User: The target is the NIPSNAP domain-containing protein from Solea senegalensis.

Target sequence: MLRLTSCFLKRGGAARAAQPCVRLSTGPQREHKTFYEFRTYCLRPDQNASFLKLTNEKIHLRTSHSQLIGYWSVEYGGLNQVFHIWEYESYAQRAAVRAALAQDDTWISEYISKATPMMTSQDNEVTYLVPWSNLQRAPQENGNPRLLMSVTQRTVSPASSCQ

Starting minibinder sequence: MDLKELLKKVSVENGVEIDLIVFIIKDPSSADDDAIQKVVFLFAVKKDGKSRLVRFDFNVKGSEITYDKLMELAKKSLKELDRLLS

Expert: Every structure and binding effect described here is computed rather than measured.

User: What does p.Ala44Trp do in the binder?

Expert: Ala44, on the binder's second strand, has no steady contact with the target. With tryptophan there, predicted affinity rises over the starting design, and this variant becomes the incumbent. Trp44 rests against target Trp72 and Arg137, while the binder shifts and its Ser51 draws back from target Met149. The large ring probably reaches a surface that a methyl group cannot.

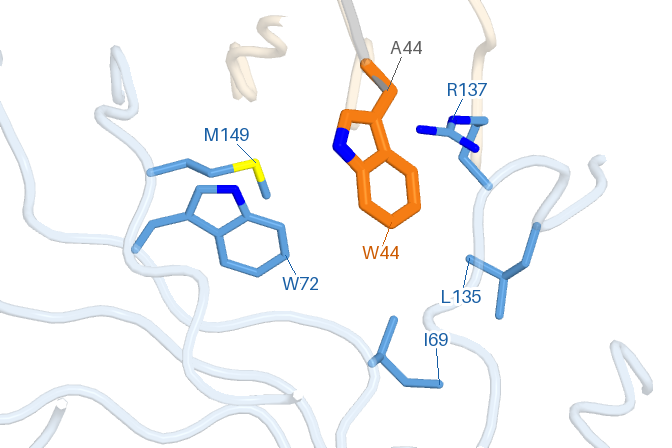
The p.Ala44Trp site, with the old side chain gray, the new one orange, and target residues, including Trp72 and Arg137, blue. Here and below, any dashes link polar atoms that lie close in one sampled model; some don't hold up in repeat predictions, and the text doesn't count them.

User: Keeping Trp44, what about p.Ile25Val?

Expert: Ile25, on the first strand, lies against target Glu125 and Thr127. The modelled interaction gets stronger, so Val25 joins the incumbent. Valine keeps both contacts, and as the pose adjusts, binder Lys26 gains a backbone hydrogen bond with target Val126 and a contact with target Tyr128. The smaller side chain may let the strands pair further along.

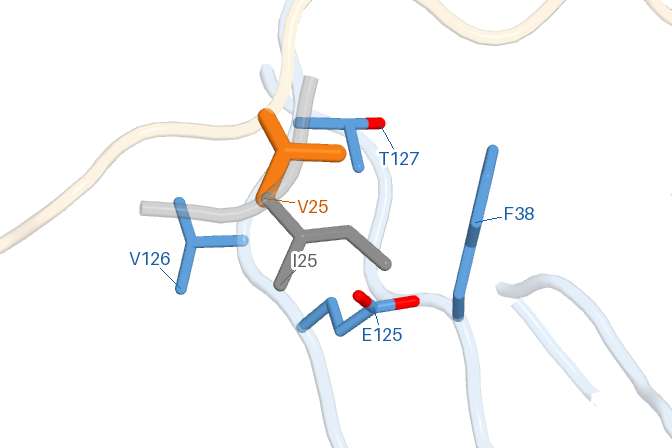
The p.Ile25Val change beside target Glu125, Val126 and Thr127.

User: How does p.Ser51Tyr compare with that incumbent?

Expert: Ser51, on the third strand, only grazes target Met149. The variant is about level by the score, so serine stays. Tyrosine meets target Pro139 and Met149, but the added contact brings no evident benefit.

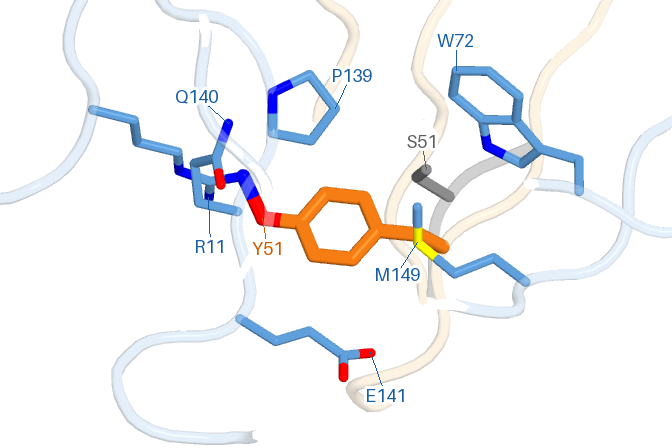
A view of p.Ser51Tyr with target Pro139 and Met149.

User: And p.Phe56Tyr?

Expert: Phe56, also on the third strand, leans on target Arg154. Predicted affinity hardly moves, and the incumbent stands. Tyrosine lies against target Val156 instead, possibly trading one contact for another of similar worth.

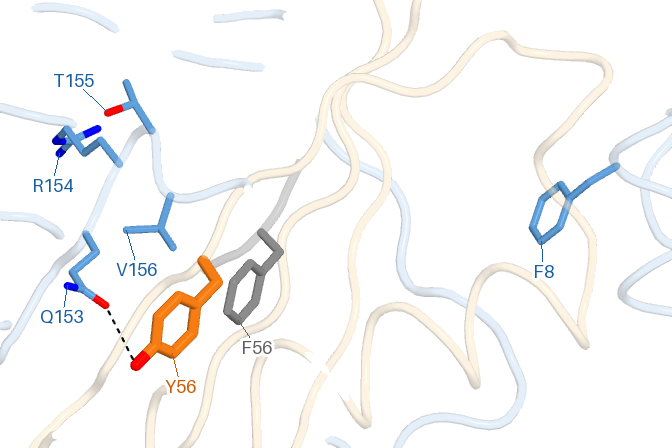
The p.Phe56Tyr site with target Arg154, Thr155 and Val156.

User: What happens with p.Asp68Glu?

Expert: Asp68, in the binder's second helix, has no regular partner on the target. The modelled interaction stays much the same, and the change is dropped. Glutamate finds no partner either, and lengthening an acidic side chain here probably alters little at the interface.

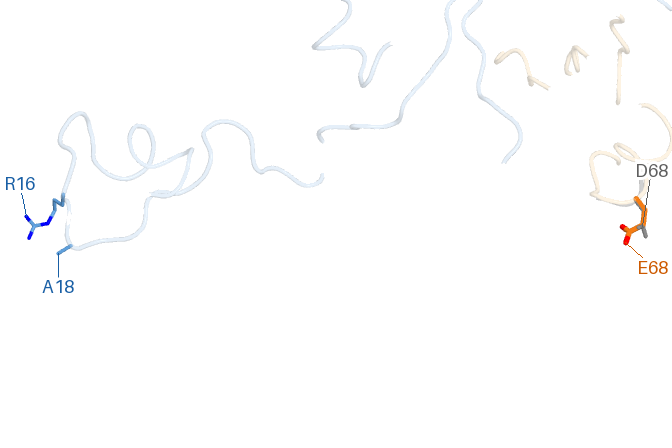
The p.Asp68Glu change, shown with target Arg16 and Ala18.

User: Back at position 56, what does p.Phe56Leu give?

Expert: The incumbent still has phenylalanine against target Arg154. Leucine is predicted to leave binding about as it is, so Phe56 remains. The new side chain only brushes that arginine. Together with the tyrosine variant, this suggests that the ring's contact with it contributes little.

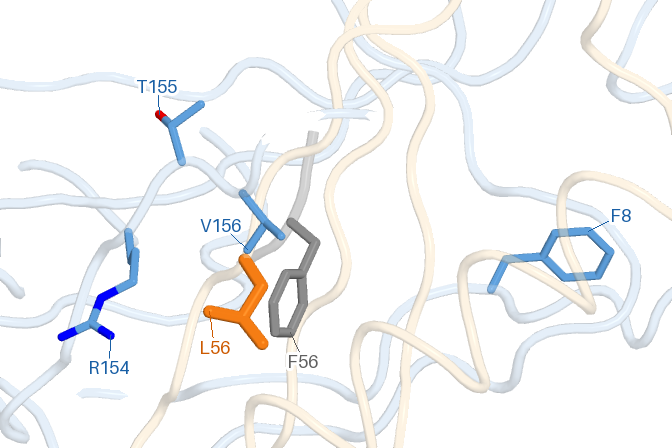
A close-up of p.Phe56Leu with target Arg154 and Val156.

User: How does p.Leu73Asp fare?

Expert: Leu73 belongs to the second helix and makes no lasting target contact. The variant is neither superior nor inferior by the score and is set aside. Aspartate also stays clear of the target, which may explain why the charge is tolerated. That does not establish that the binder folds equally well.

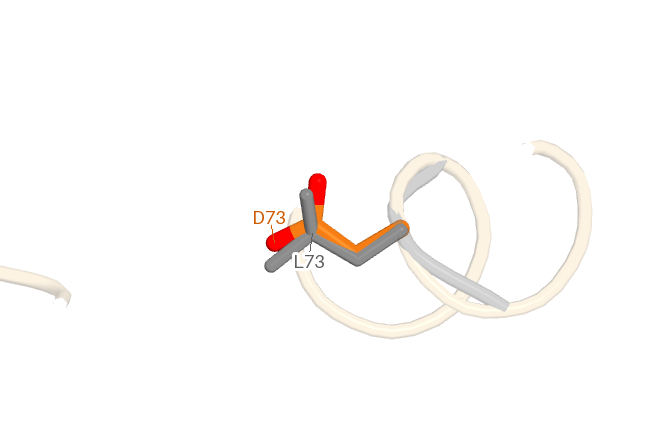
The p.Leu73Asp site, with no target residue near enough to draw.

User: What about p.Asp57Trp?

Expert: In the incumbent, third-strand Asp57 makes only glancing contact with target Thr155 and Val156. Predicted affinity holds roughly steady, and aspartate is retained. Trp57 contacts target Ser157 and forms a hydrogen bond with it involving the backbone. This loop, just past the target's strand, seems to offer little reward for a large ring.

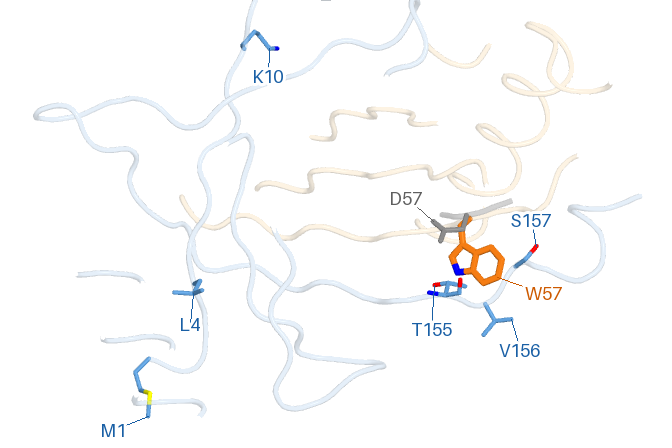
The p.Asp57Trp change alongside target Thr155, Val156 and Ser157.

User: What is the effect of p.Glu80Asp?

Expert: Glu80 reaches from the second helix to form a salt bridge with target Arg154. The modelled interaction is essentially unchanged, so the incumbent keeps glutamate. The shorter aspartate loses the bridge and has no steady target contact. The pairing may be worth little, as is common when water competes for the charges.

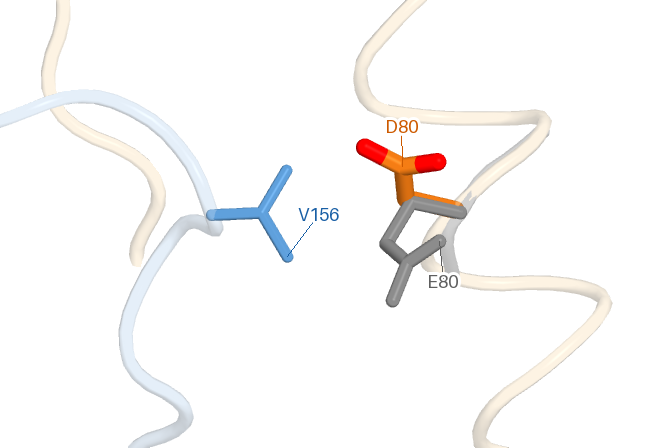
A view of p.Glu80Asp with target Val156.

User: And p.Lys26Leu?

Expert: Lys26, on the first strand, shares a backbone hydrogen bond with target Val126 and touches target Tyr128. By the score this is about a tie, and lysine stays. Leucine keeps both interactions and adds packing against that valine, while binder Lys46 gains a hydrogen bond to target Gln136. The backbone pairing, available to either residue, may matter more than the side chain.

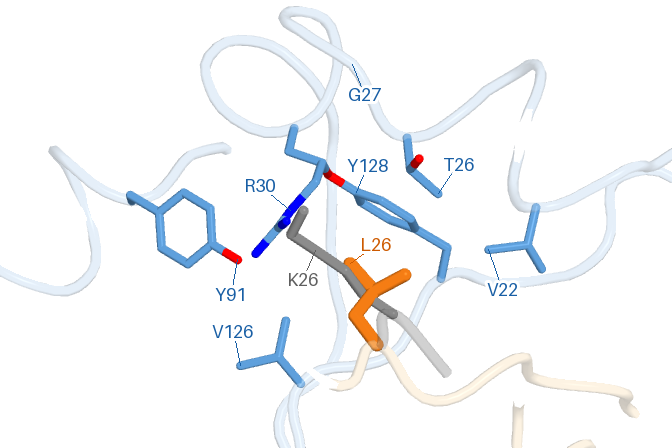
The p.Lys26Leu site with target Tyr91, Val126 and Tyr128.

User: What does p.Phe23Ile do?

Expert: Phe23, on the first strand, sits among target Tyr36, Phe38, Thr127 and Leu129. Predicted affinity falls sharply, and the change is rejected. In the shifted pose, isoleucine still reaches the other three but loses target Tyr36. The likely explanation is that a broad, flat ring fills this partly aromatic patch in a way that a shorter, branched side chain cannot, however hydrophobic it is.

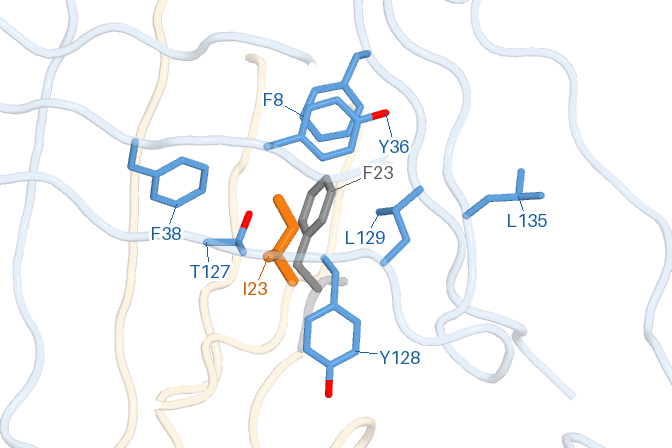
The p.Phe23Ile change among target Tyr36, Phe38, Thr127 and Leu129.

User: How about p.Leu73Val?

Expert: Leu73 of the second helix has, as before, no stable target contact. The modelled interaction is about as strong with valine, which is not adopted. Val73 just skims target Val156. Since aspartate is tolerated too, this position appears to have little role in the interface.

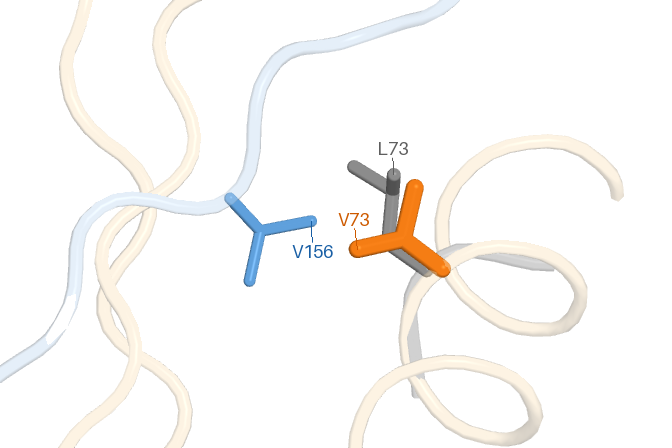
A close-up of p.Leu73Val with target Val156.

User: Next door, what comes of p.Glu72Tyr?

Expert: Glu72, in the same helix, makes no consistent contact with the target. The change is predicted neither to strengthen nor to weaken binding appreciably, and the incumbent stands. Tyrosine also lacks a steady partner, so its ring presumably has nothing to contribute.

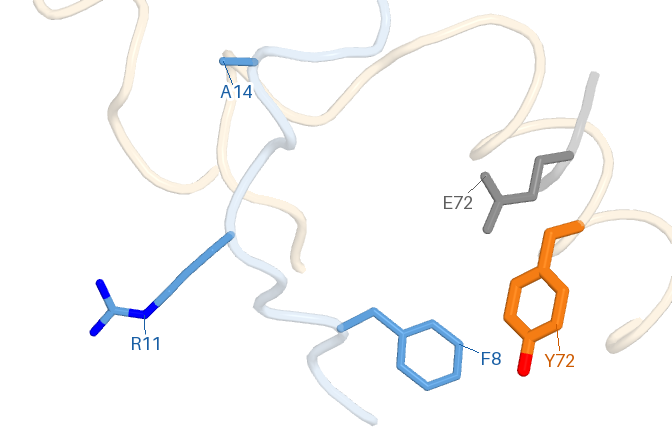
The p.Glu72Tyr site, shown with target Phe8, Arg11 and Ala14.

User: What happens with p.Ile24Leu?

Expert: Ile24, on the first strand, pairs its backbone with that of target Tyr128 and rests against target Val130. This variant is superior by the score and becomes the incumbent, carrying Val25 and Trp44 with it. Leucine keeps the same contacts. The pose shifts, binder Lys46 gains a hydrogen bond to target Gln136, and binder Arg55 meets target Phe83. Moving the branch point away from the backbone may ease the strand's fit, but the contacts alone do not settle the cause.

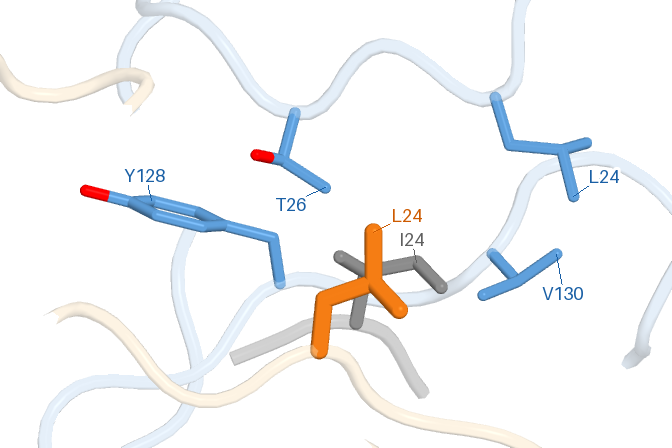
The p.Ile24Leu change beside target Tyr128 and Val130.

User: On that background, what does p.Asp33Phe give?

Expert: Asp33, in a binder loop, has only faint contact with target Tyr128. Predicted affinity is about the same, so aspartate stays. Phe33 lies against target Tyr91 and forms a hydrogen bond involving the backbone with target Tyr128. Elsewhere, binder Arg55 leaves target Phe83 and comes up against the like-charged target Arg154, which loses its contact with binder Phe56. The gains and losses may cancel.

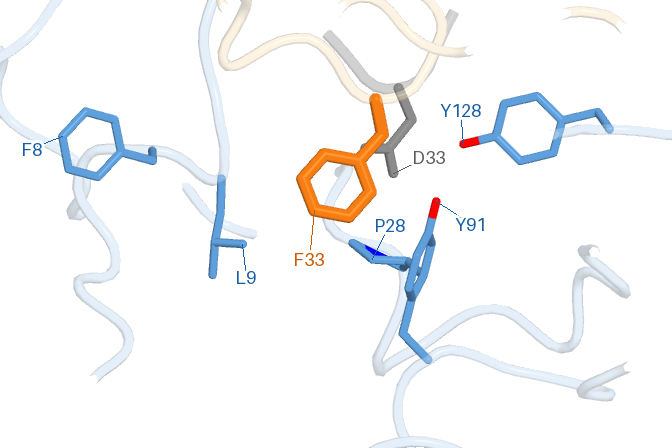
A view of p.Asp33Phe with target Tyr91 and Tyr128.

User: And p.Leu53Val?

Expert: Leu53, on the third strand, nestles against target Trp72, Phe83 and Val151, with backbone hydrogen bonds to target Ser150 and Thr152. The modelled interaction shows no clear change, and leucine is kept. Valine holds on to target Trp72, Val151 and Thr152 but loses the other two. Binder Asp19 and Lys46 also lose their hydrogen bonds to target Gln136, and binder Arg55 parts from target Phe83. The contacts do not explain why this costs so little, though those lost may be dispensable.

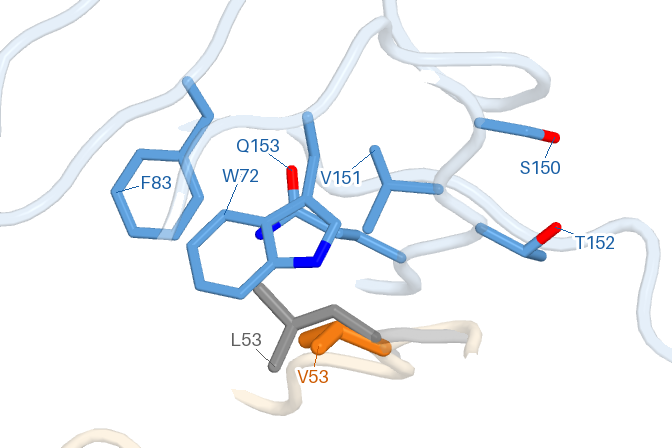
The p.Leu53Val site with target Trp72, Phe83, Val151 and Thr152.

User: Which design is best overall?

Expert: It is p.Ile24Leu + p.Ile25Val + p.Ala44Trp, which is far superior to the starting design by the score and has a confidently predicted interface.

Final sequence: MDLKELLKKVSVENGVEIDLIVFLVKDPSSADDDAIQKVVFLFWVKKDGKSRLVRFDFNVKGSEITYDKLMELAKKSLKELDRLLS

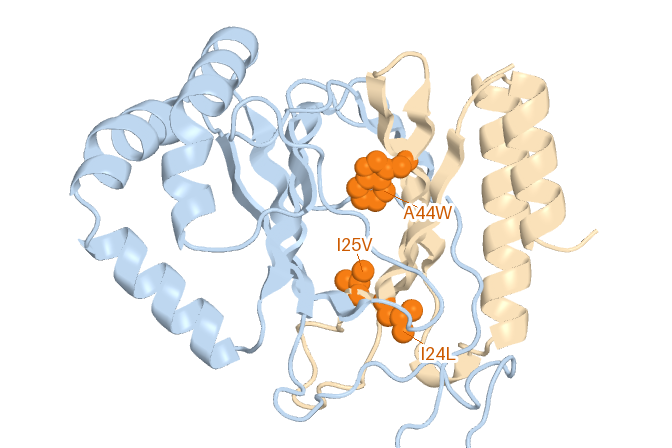
The whole final complex, with the target pale blue, the binder pale orange, and the side chains of binder Leu24, Val25 and Trp44 as orange spheres.

User: What does this target want from a binder?

Expert: The predictions favor backbone pairing along two stretches of the target. Binder residues 22, 24 and 26 pair with target Val130, Tyr128 and Val126, while binder residues 53, 55 and 57 pair along target Ser150 to Val156.

For the binder's side chains, they favor an aromatic ring at 23 against target Tyr36 and Phe38, leucine over isoleucine at 24, a compact valine at 25, and a large tryptophan at 44 reaching target Trp72. Either leucine or valine serves at 53. The model also places binder Tyr67, Leu70 and Met71 around target Trp132, and binder Lys38 and Arg55 in salt bridges with target Glu125, although no variant tests those positions.

The main thing to avoid is giving up the ring at binder position 23, where isoleucine is predicted to weaken binding greatly. The aromatic residues tried at 33, 51, 57 and 72 bring no clear predicted gain, and neither do the other changes tried in the second helix. The predictions favor a close fit along the first strand and beside target Trp72 over simply adding contacts.